# Substitutions in a nanobody against methionine–tRNA ligase

Target, methionine–tRNA ligase: MPEEYISIDEFMKVDLRIGYVKEAERIPGSNKLIKLIVDLGELGERQLVAGLGLWYSPEDLKNKYIVVVANLKPKKFRGYISQGMLLAADNEDGVPVLLTVEKPVKPGSKVR

Starting nanobody: DVQLVESGGGLVQAGGSLRLSCAASGFTFSDYAMYWGRQAPGKGREWVSGIGKKGKTTAYAKSVKGRFTISRDNAKNTLYLQMNNLKPEDTALYYCARVEWSSLDEDYWGQGTQVTVSS

Predicted structure:
């Protein structure tokens, strides 16, 4: 149960976009981290770092549509800058499953 | 103390099979997703296969899919990797790892067991 409610105005502060994964590769020295190059349309291409490598290969991620939080402060992981965060839901096994779109949309499309 | 002890490696001819085991202690094994990785001579570490905490979700690197099977026995605190149709390029030190839920931090790894596949 949520501990407290937020307003629609608070929710709308989070800039959610559909990204298209153009490139994916494992970060050297890590089994867990994958670097993604994500097309966010009008926002340009962005580098993301995600801890999906235990469940997704780079080939699994390339050419996927993903949901991205586009207005997070950049953060560095093992020397790589991450310019956003993709969204996933954990299954009952505790394994992340990517959120995506049912049908293709233009990269950079707003999620609301 | 967390301990992960791999065993079952050895020398095997191409086309052969091996079954690796990883005995876990010092933590509640059934609360953690687990994986196998490997490191070939002169190369970086490579992810091989992962398994969710209940053993329902599994994933495999493309190079081993269809040949390797990951499994776990939560009652025995043991992770397994069945390796069939082994190839010389599978030669590596194989290690098991516990997934750390502190997000992107490094995982805890065992010391590994050597697998050598001869032509």
């Amino acid at each position: 149960m949520p501990e407290e409610y937020i307003s629609i105005d608070e929710f709308m502060k989070v800039d959610l976009r559909i990204g298209y994964v153009k490139e994916a590769e494992r970060i050297p020295g890590s089994n867990k981290l994958i670097k993604l190059i994500v097309d966010l349309g009008e926002l340009g291409e962005r580098q993301l770092v995600a801890g999906l490598g235990l469940w997704y290969s780079p080939e699994d991620l390339k050419n996927k549509y993903i949901v991205v939080v586009a207005n997070l402060k950049p953060k560095k992981f093992r020397g790589y800058i991450s310019q956003g965060m993709l969204l996933a839901a954990d299954n009952e096994d505790g394994v992340p499953v990517l959120l995506t779109v049912e049908k293709p949309v233009k990269p950079g499309s707003k999620v609301r | 103390d967390v301990q992960l002890v791999e065993s079952g490696g050895g020398l095997v001819q191409a086309g052969g099979s091996l079954r690796l085991s990883c005995a876990a202690s010092g933590f509640t094994f059934s609360d953690y997703a687990m994986y196998w990785g490997r490191q070939a001579p002169g190369k970086g570490r490579e992810w091989v296969s992962g398994i969710g905490k209940k053993g329902k979700t599994t994933a495999y690197a493309k190079s081993v899919k269809g040949r390797f099977t990951i499994s776990r026995d939560n009652a025995k605190n043991t992770l397994y990797l069945q390796m069939n149709n082994l190839k010389p390029e599978d030669t590596a030190l194989y290690y098991c790892a516990r997934v750390e839920w502190s997000s992107l931090d490094e995982d805890y790894w065992g010391q590994g067991t050597q697998v050598t596949v001869s032509s």

All structures and outcomes here are computed predictions rather than measurements, and real binding may differ.

## Step 1: glutamate 100 to proline, serine 103 to asparagine

Q: In the binder's CDR3 loop, Glu100 and Ser103 both make backbone hydrogen bonds to target Lys32. How is predicted binding affected by proline at 100 and asparagine at 103?

A: It isn't, really, so the starting design remains the reference, the best design so far. Asn103 keeps its bond, while Pro100 loses its own and binder Gly52 loses one to target Asp93. Those lost bonds may matter little.

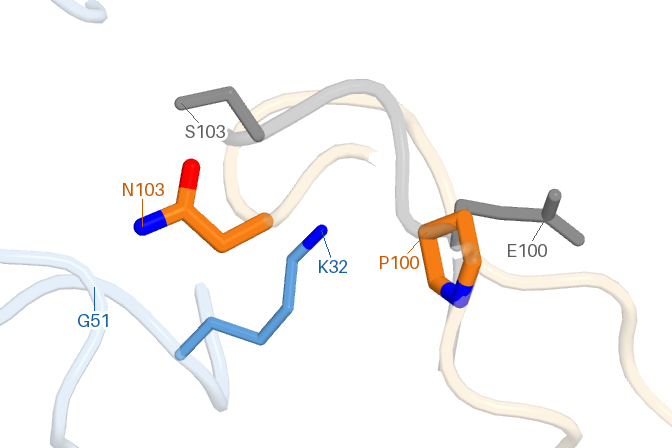
Glutamate 100 to proline and serine 103 to asparagine, with old side chains gray, new ones orange, and target Lys32 and Gly51 blue. The close-ups each come from a single predicted structure, whose polar contacts are dashed; a bond that most other predictions lack is treated as absent in the text.

## Step 2: isoleucine 51 to valine, glycine 52 to valine

Q: In CDR2, binder Ile51 grazes target Trp55, and the backbone of binder Gly52 hydrogen-bonds to target Asp93. Would the nanobody bind better or worse with valine at both positions?

A: Far worse, the prediction says, and the reference stands. The variant cannot be placed reliably on the target. Position 52 may lack room for a side chain, though this pair cannot separate the two effects.

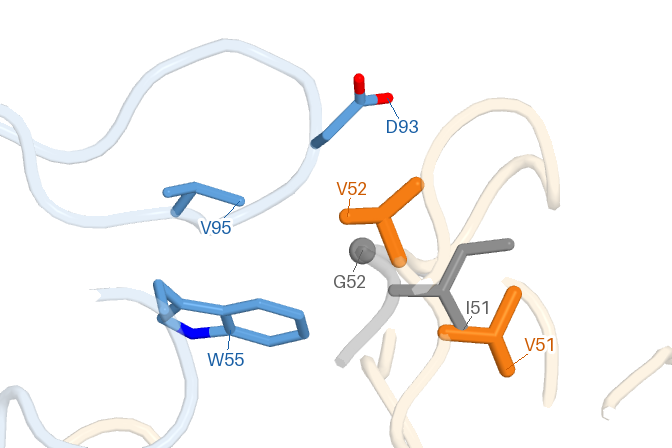
Isoleucine 51 to valine and glycine 52 to valine, with target Trp55, Asp93 and Val95.

## Step 3: lysine 56 to isoleucine, valine 99 to tryptophan

Q: Binder Lys56 makes a backbone hydrogen bond to target Asp93, and binder Val99 rests against target Leu54. With isoleucine at 56 and tryptophan at 99, is binding tightened or loosened?

A: Tightened, by the look of the prediction, and this becomes the reference. Ile56 keeps the bond and also leans on target Asp93, which gains hydrogen bonds from binder Lys53 and Thr57. Trp99 spans target Leu54, Trp55 and Pro96. Covering more nonpolar surface may help, but neither substitution can be credited alone.

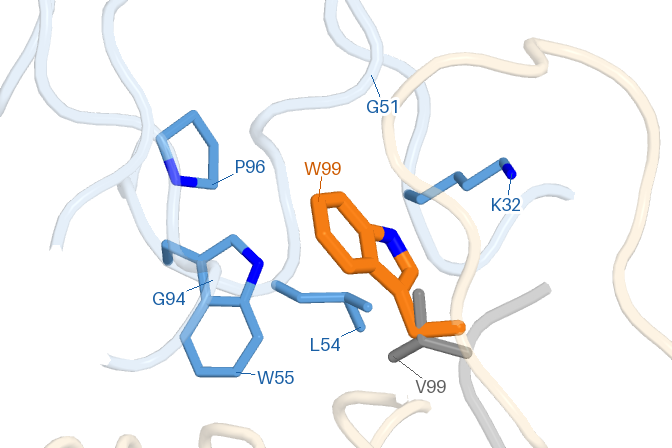
Valine 99 to tryptophan, with target residues including Leu54, Trp55 and Pro96.

## Step 4: serine 103 to asparagine, glutamate 106 to asparagine

Q: Binder Ser103 bonds through its backbone to target Lys32, and binder Glu106 forms a salt bridge with target Arg78. May I ask whether asparagine at both positions is bad news for binding?

A: No, the predicted news is neither good nor bad, and the reference stays. Asn103 hydrogen-bonds to the target backbone at Val49 and Gly51. Asn106 gives up the salt bridge, but binder Asp105 takes it over, so gains and losses may cancel.

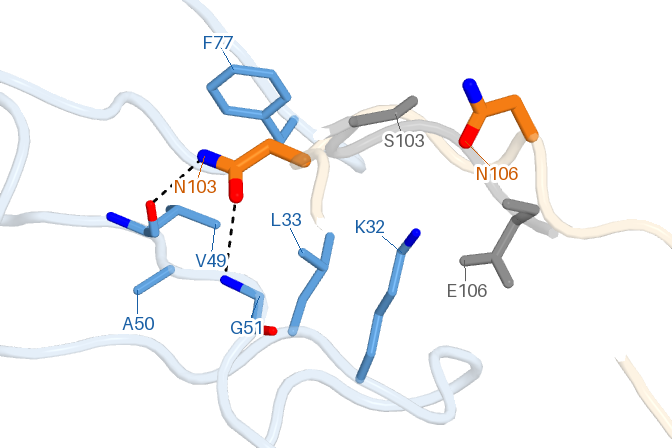
Serine 103 to asparagine and glutamate 106 to asparagine, with the old binder overlaid on the new pose beside target Lys32, Val49, Gly51 and Phe77.

## Step 5: threonine 57 to aspartate

Q: Binder Thr57 touches target Trp55, Asp93 and Val95, and hydrogen-bonds to that aspartate through both backbone and side chain. Where does the Asp57 variant land relative to the reference?

A: On par in predicted binding, and it is not kept. Asp57 retains the backbone bond and gains a hydrogen bond to target Asn91, which may offset placing a negative charge beside target Asp93.

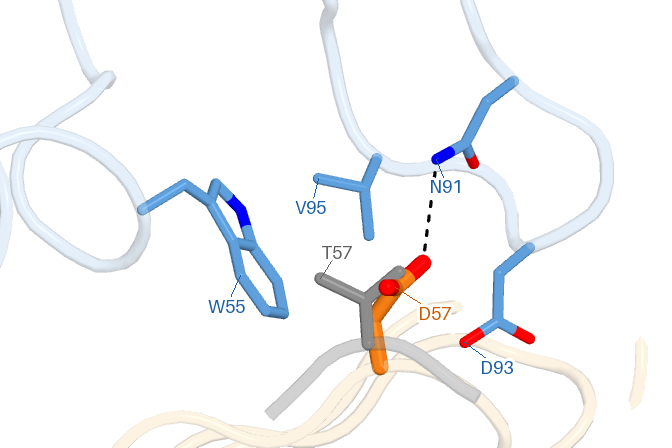
Threonine 57 to aspartate, with target Trp55, Asn91, Asp93 and Val95.

## Step 6: glycine 50 to arginine, leucine 104 to phenylalanine

Q: Binder Gly50 only brushes target Trp55, while binder Leu104 sits against target Leu33, Val49, Ala50 and Phe77. How is predicted binding affected by arginine at 50 and phenylalanine at 104?

A: Negatively, so both are dropped. Arg50 reaches target Leu54 and Trp55, and Phe104 trades target Val49 for Gly51. However, binder Ala33, Tyr35 and Thr57 lose packing contacts, suggesting that the added bulk at either position shifts the fit.

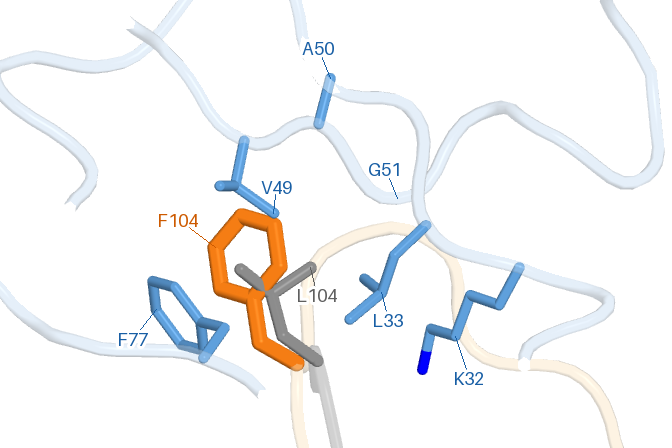
Leucine 104 to phenylalanine, with target Leu33, Val49, Ala50, Gly51 and Phe77.

## Step 7: isoleucine 56 to leucine, glutamate 106 to serine

Q: Binder Ile56 lies against target Asp93 and bonds to it through the backbone, while binder Glu106 pairs with target Arg78. Would binding be better or worse with leucine at 56 and serine at 106?

A: Neither; it is expected to be similar, and the reference holds. Leu56 keeps those contacts and adds target Glu92. Ser106 loses the salt bridge, which again appears dispensable.

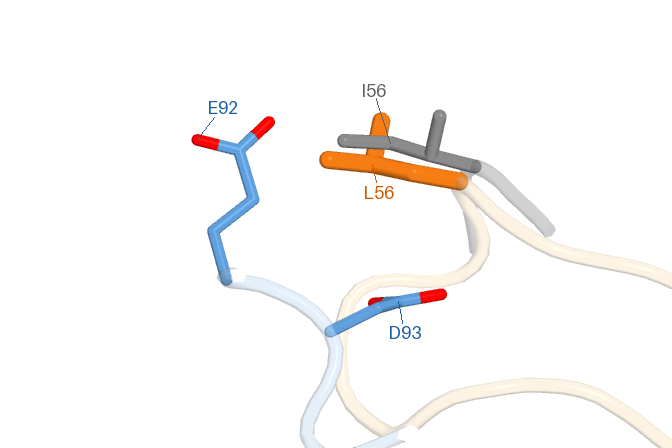
Isoleucine 56 to leucine, with target Glu92 and Asp93.

## Step 8: tyrosine 35 to histidine, lysine 54 to histidine

Q: Binder Tyr35, in CDR1, contacts target Asn31 and Leu54. Binder Lys54, in CDR2, touches target Glu92 and makes a backbone bond to target Asp93. With histidine at both positions, is binding tightened or loosened?

A: Loosened, going by the prediction, and neither is kept. His35 still meets target Leu54 but no longer Asn31. His54 keeps its backbone bond and shifts its packing to target Asp93. Either the shorter ring at 35 or the lost positive charge near an acidic loop could be responsible.

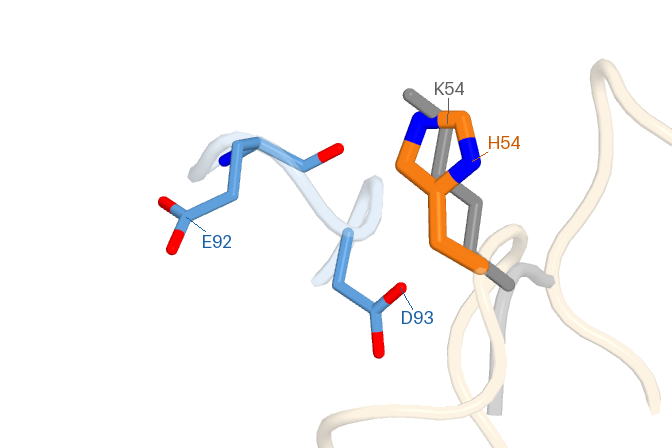
Lysine 54 to histidine, with target Glu92 and Asp93.

## Step 9: glycine 50 to tyrosine

Q: Binder Gly50, in CDR2, scarcely reaches target Trp55. Where does a variant with tyrosine here land relative to the reference?

A: Level with it in predicted binding, so the reference is unchanged. Tyr50 covers target Leu54 and Trp55, and binder Trp99 gains contacts. Meanwhile, binder Ala33 loses target Trp55 and binder Thr57 stops packing against target Asp93, so the ring may simply trade some contacts for others.

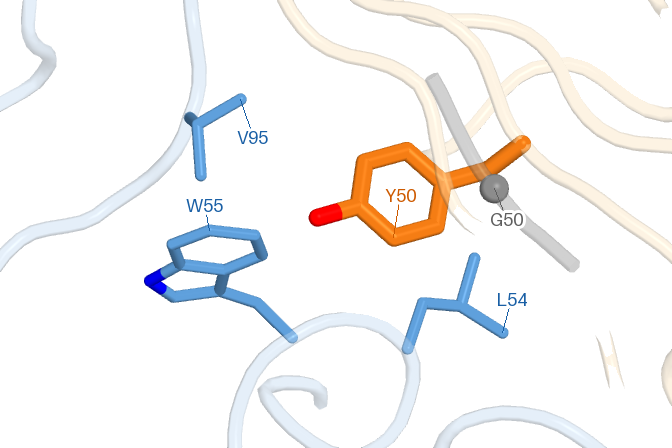
Glycine 50 to tyrosine, with target Leu54, Trp55 and Val95.

## Step 10: glycine 50 to arginine, glycine 52 to arginine

Q: Both binder glycines skim target Trp55, and Gly52 also lies at the edge of target Asp93 and Val95. If you don't mind my asking, is arginine at both positions bad news for binding?

A: Yes, the prediction is very bad news, and both are discarded. No dependable binding pose emerges. Arg50 still allowed a pose in step 6, so crowding at 52 is the likelier cause.

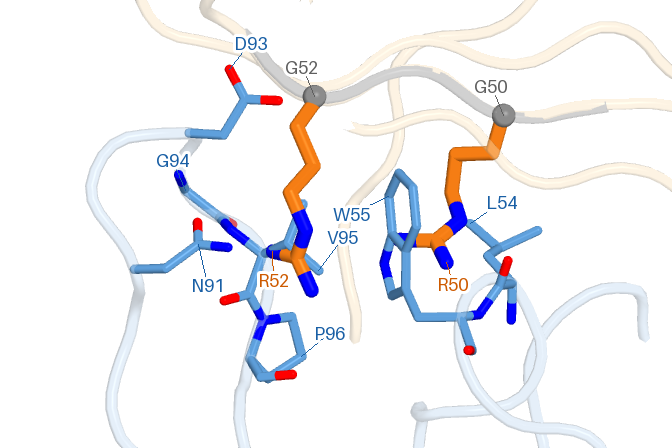
Glycine 50 to arginine and glycine 52 to arginine, overlaid on the earlier design's pose beside target Leu54, Trp55, Asp93 and Val95.

## Step 11: isoleucine 56 to glycine

Q: Binder Ile56 meets target Asp93 through packing and a backbone hydrogen bond. How is modelled binding affected by cutting it down to glycine?

A: Hardly at all, and Ile56 stays. Gly56 loses the packing but keeps the bond, suggesting that the backbone matters more than the side chain here.

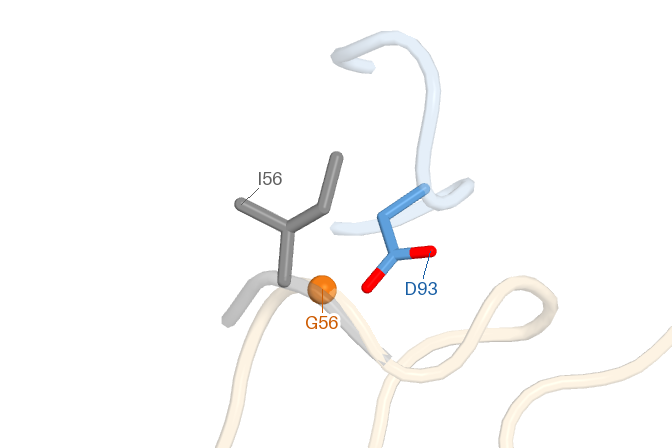
Isoleucine 56 to glycine, with target Asp93.

## Step 12: alanine 33 to leucine, tryptophan 99 to valine

Q: Binder Ala33, in CDR1, touches target Trp55, and binder Trp99 covers target Leu54, Trp55 and Pro96. Would the nanobody bind better or worse with leucine at 33 and valine restored at 99?

A: Better, as predicted by the model, making this the new reference. Leu33 reaches target Trp55, Gly94 and Val95, while Val99 retains only target Leu54. Binder Tyr35 gains a hydrogen bond to target Asn31, and binder Trp101 meets target Leu52. This nonpolar patch may be more comfortably filled from position 33, though the two effects are not separated.

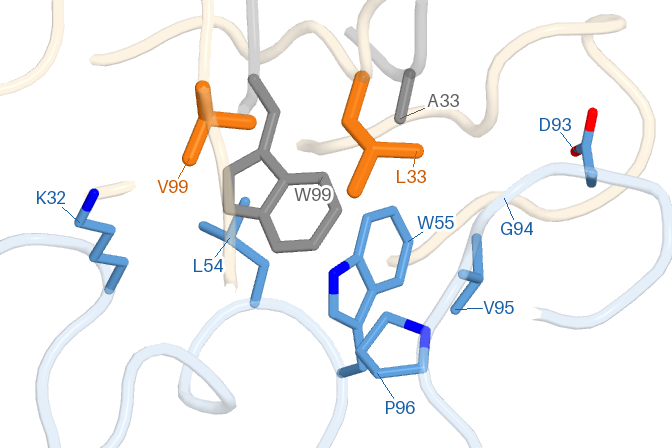
Alanine 33 to leucine and tryptophan 99 to valine, with target Leu54, Trp55, Gly94, Val95 and Pro96.

## Step 13: threonine 57 to aspartate

Q: Binder Thr57 still hydrogen-bonds to target Asp93 and touches target Trp55, Asp93 and Val95. With aspartate at 57 in the new reference, is binding tightened or loosened?

A: Seemingly neither, as modelled, so Thr57 remains. Asp57 loses the side-chain bond and the contact with target Trp55. As in step 5, the backbone bond and the contact with target Val95 survive, which may be enough.

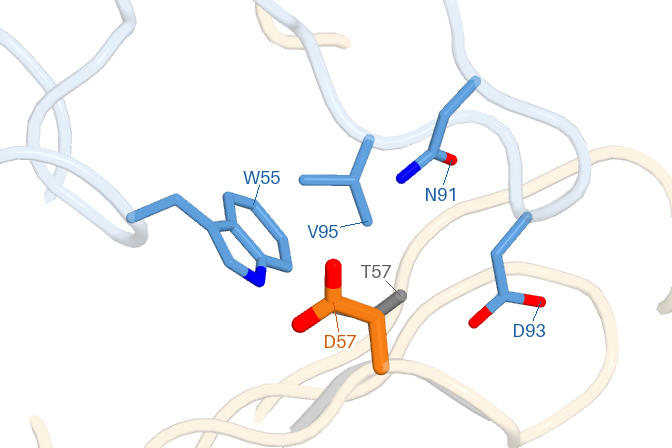
Threonine 57 to aspartate, beside target Trp55, Asn91, Asp93 and Val95.

## Step 14: glycine 50 to tyrosine

Q: Binder Gly50 still makes only glancing contact with target Trp55. May I ask whether tyrosine here is bad news, now that the binder carries Leu33 and Val99?

A: No, it is good news for predicted binding, and this becomes the reference. Tyr50 lies against target Leu54 and Trp55. That tryptophan gains binder Val99 and Trp101 as partners while losing binder Thr57 and Ala59. The same substitution was neutral in step 9, so its value apparently depends on the residues at 33 and 99, perhaps because they share this patch.

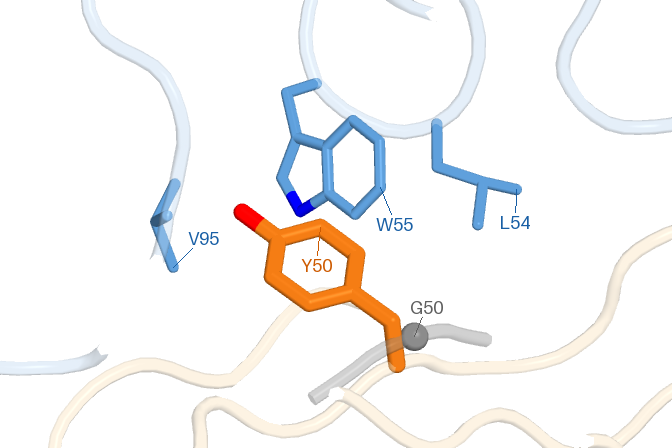
Glycine 50 to tyrosine, beside target Leu54, Trp55 and Val95.

## Step 15: glycine 52 to lysine

Q: Binder Gly52 lightly touches target Asp93 and Val95. Where does the lysine variant land relative to the reference?

A: Far below it in predicted binding, and glycine stays. The model finds no convincing placement. This substitution isolates position 52 and, with the valine and arginine variants, suggests that a side chain there obstructs CDR2's approach to target Asp93.

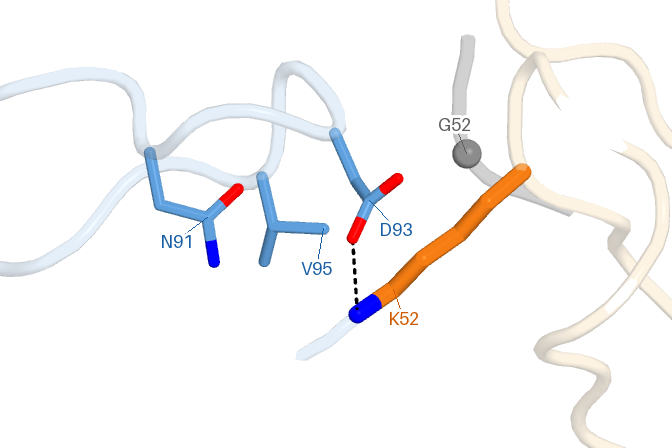
Glycine 52 to lysine, with target Asn91, Asp93 and Val95.

## Step 16: tyrosine 35 to serine

Q: Binder Tyr35 rests against target Asn31 and Leu54 and hydrogen-bonds to the former. How is computed binding affected by serine here?

A: Negatively, so Tyr35 is retained. Ser35 makes no lasting contact with the target, and binder Tyr95 also loses its hydrogen bond to target Asn31. Serine, like histidine earlier, is probably too short to bridge the two target residues.

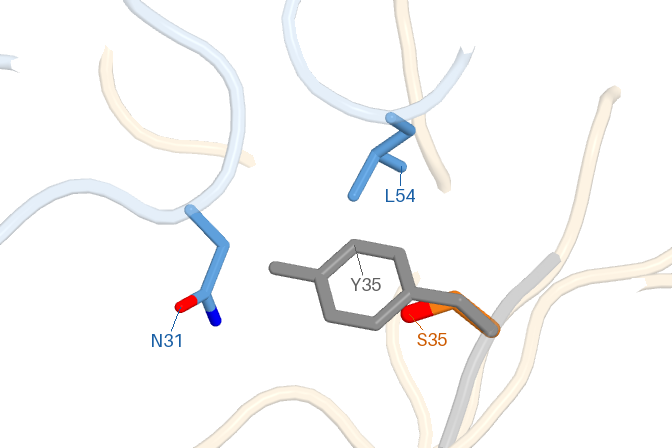
Tyrosine 35 to serine, with target Asn31 and Leu54.

## Alanine 33 to leucine, glycine 50 to tyrosine, lysine 56 to isoleucine

The best design, from step 14, carries these three substitutions. It is predicted to bind far better than the starting nanobody, with a confidently modelled interface.

Final nanobody: DVQLVESGGGLVQAGGSLRLSCAASGFTFSDYLMYWGRQAPGKGREWVSYIGKKGITTAYAKSVKGRFTISRDNAKNTLYLQMNNLKPEDTALYYCARVEWSSLDEDYWGQGTQVTVSS

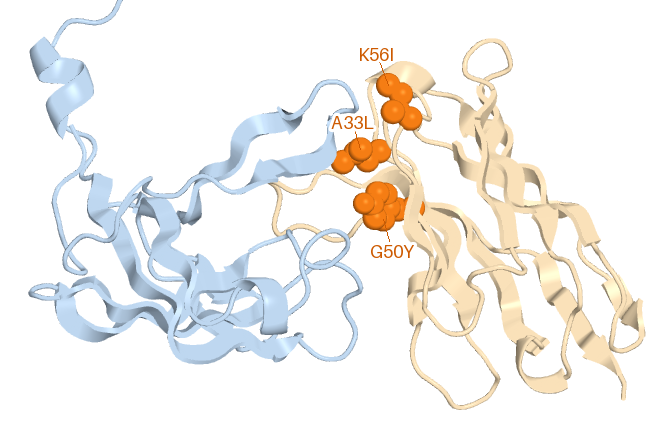
The whole final complex, with the target pale blue, the binder pale orange, and the side chains that differ from the start as orange spheres.

The predictions favor nonpolar and aromatic cover over target Leu54 and Trp55, supplied by binder Leu33, Tyr50, Val99 and Trp101. These positions are best chosen together, since Tyr50 helps alongside Leu33 and Val99 but not alongside Ala33 and Trp99. They also favor tyrosine at binder position 35, reaching both target Asn31 and Leu54, and a CDR2 backbone that hydrogen-bonds to target Asp93 from positions 53 to 57.

Binder positions 56, 57, 100, 103 and 106 appear tolerant of the substitutions tried, and the salt bridge from 106 seems optional. The predictions argue against shortening binder Tyr35, against combining Arg50 with Phe104, and above all against replacing binder Gly52.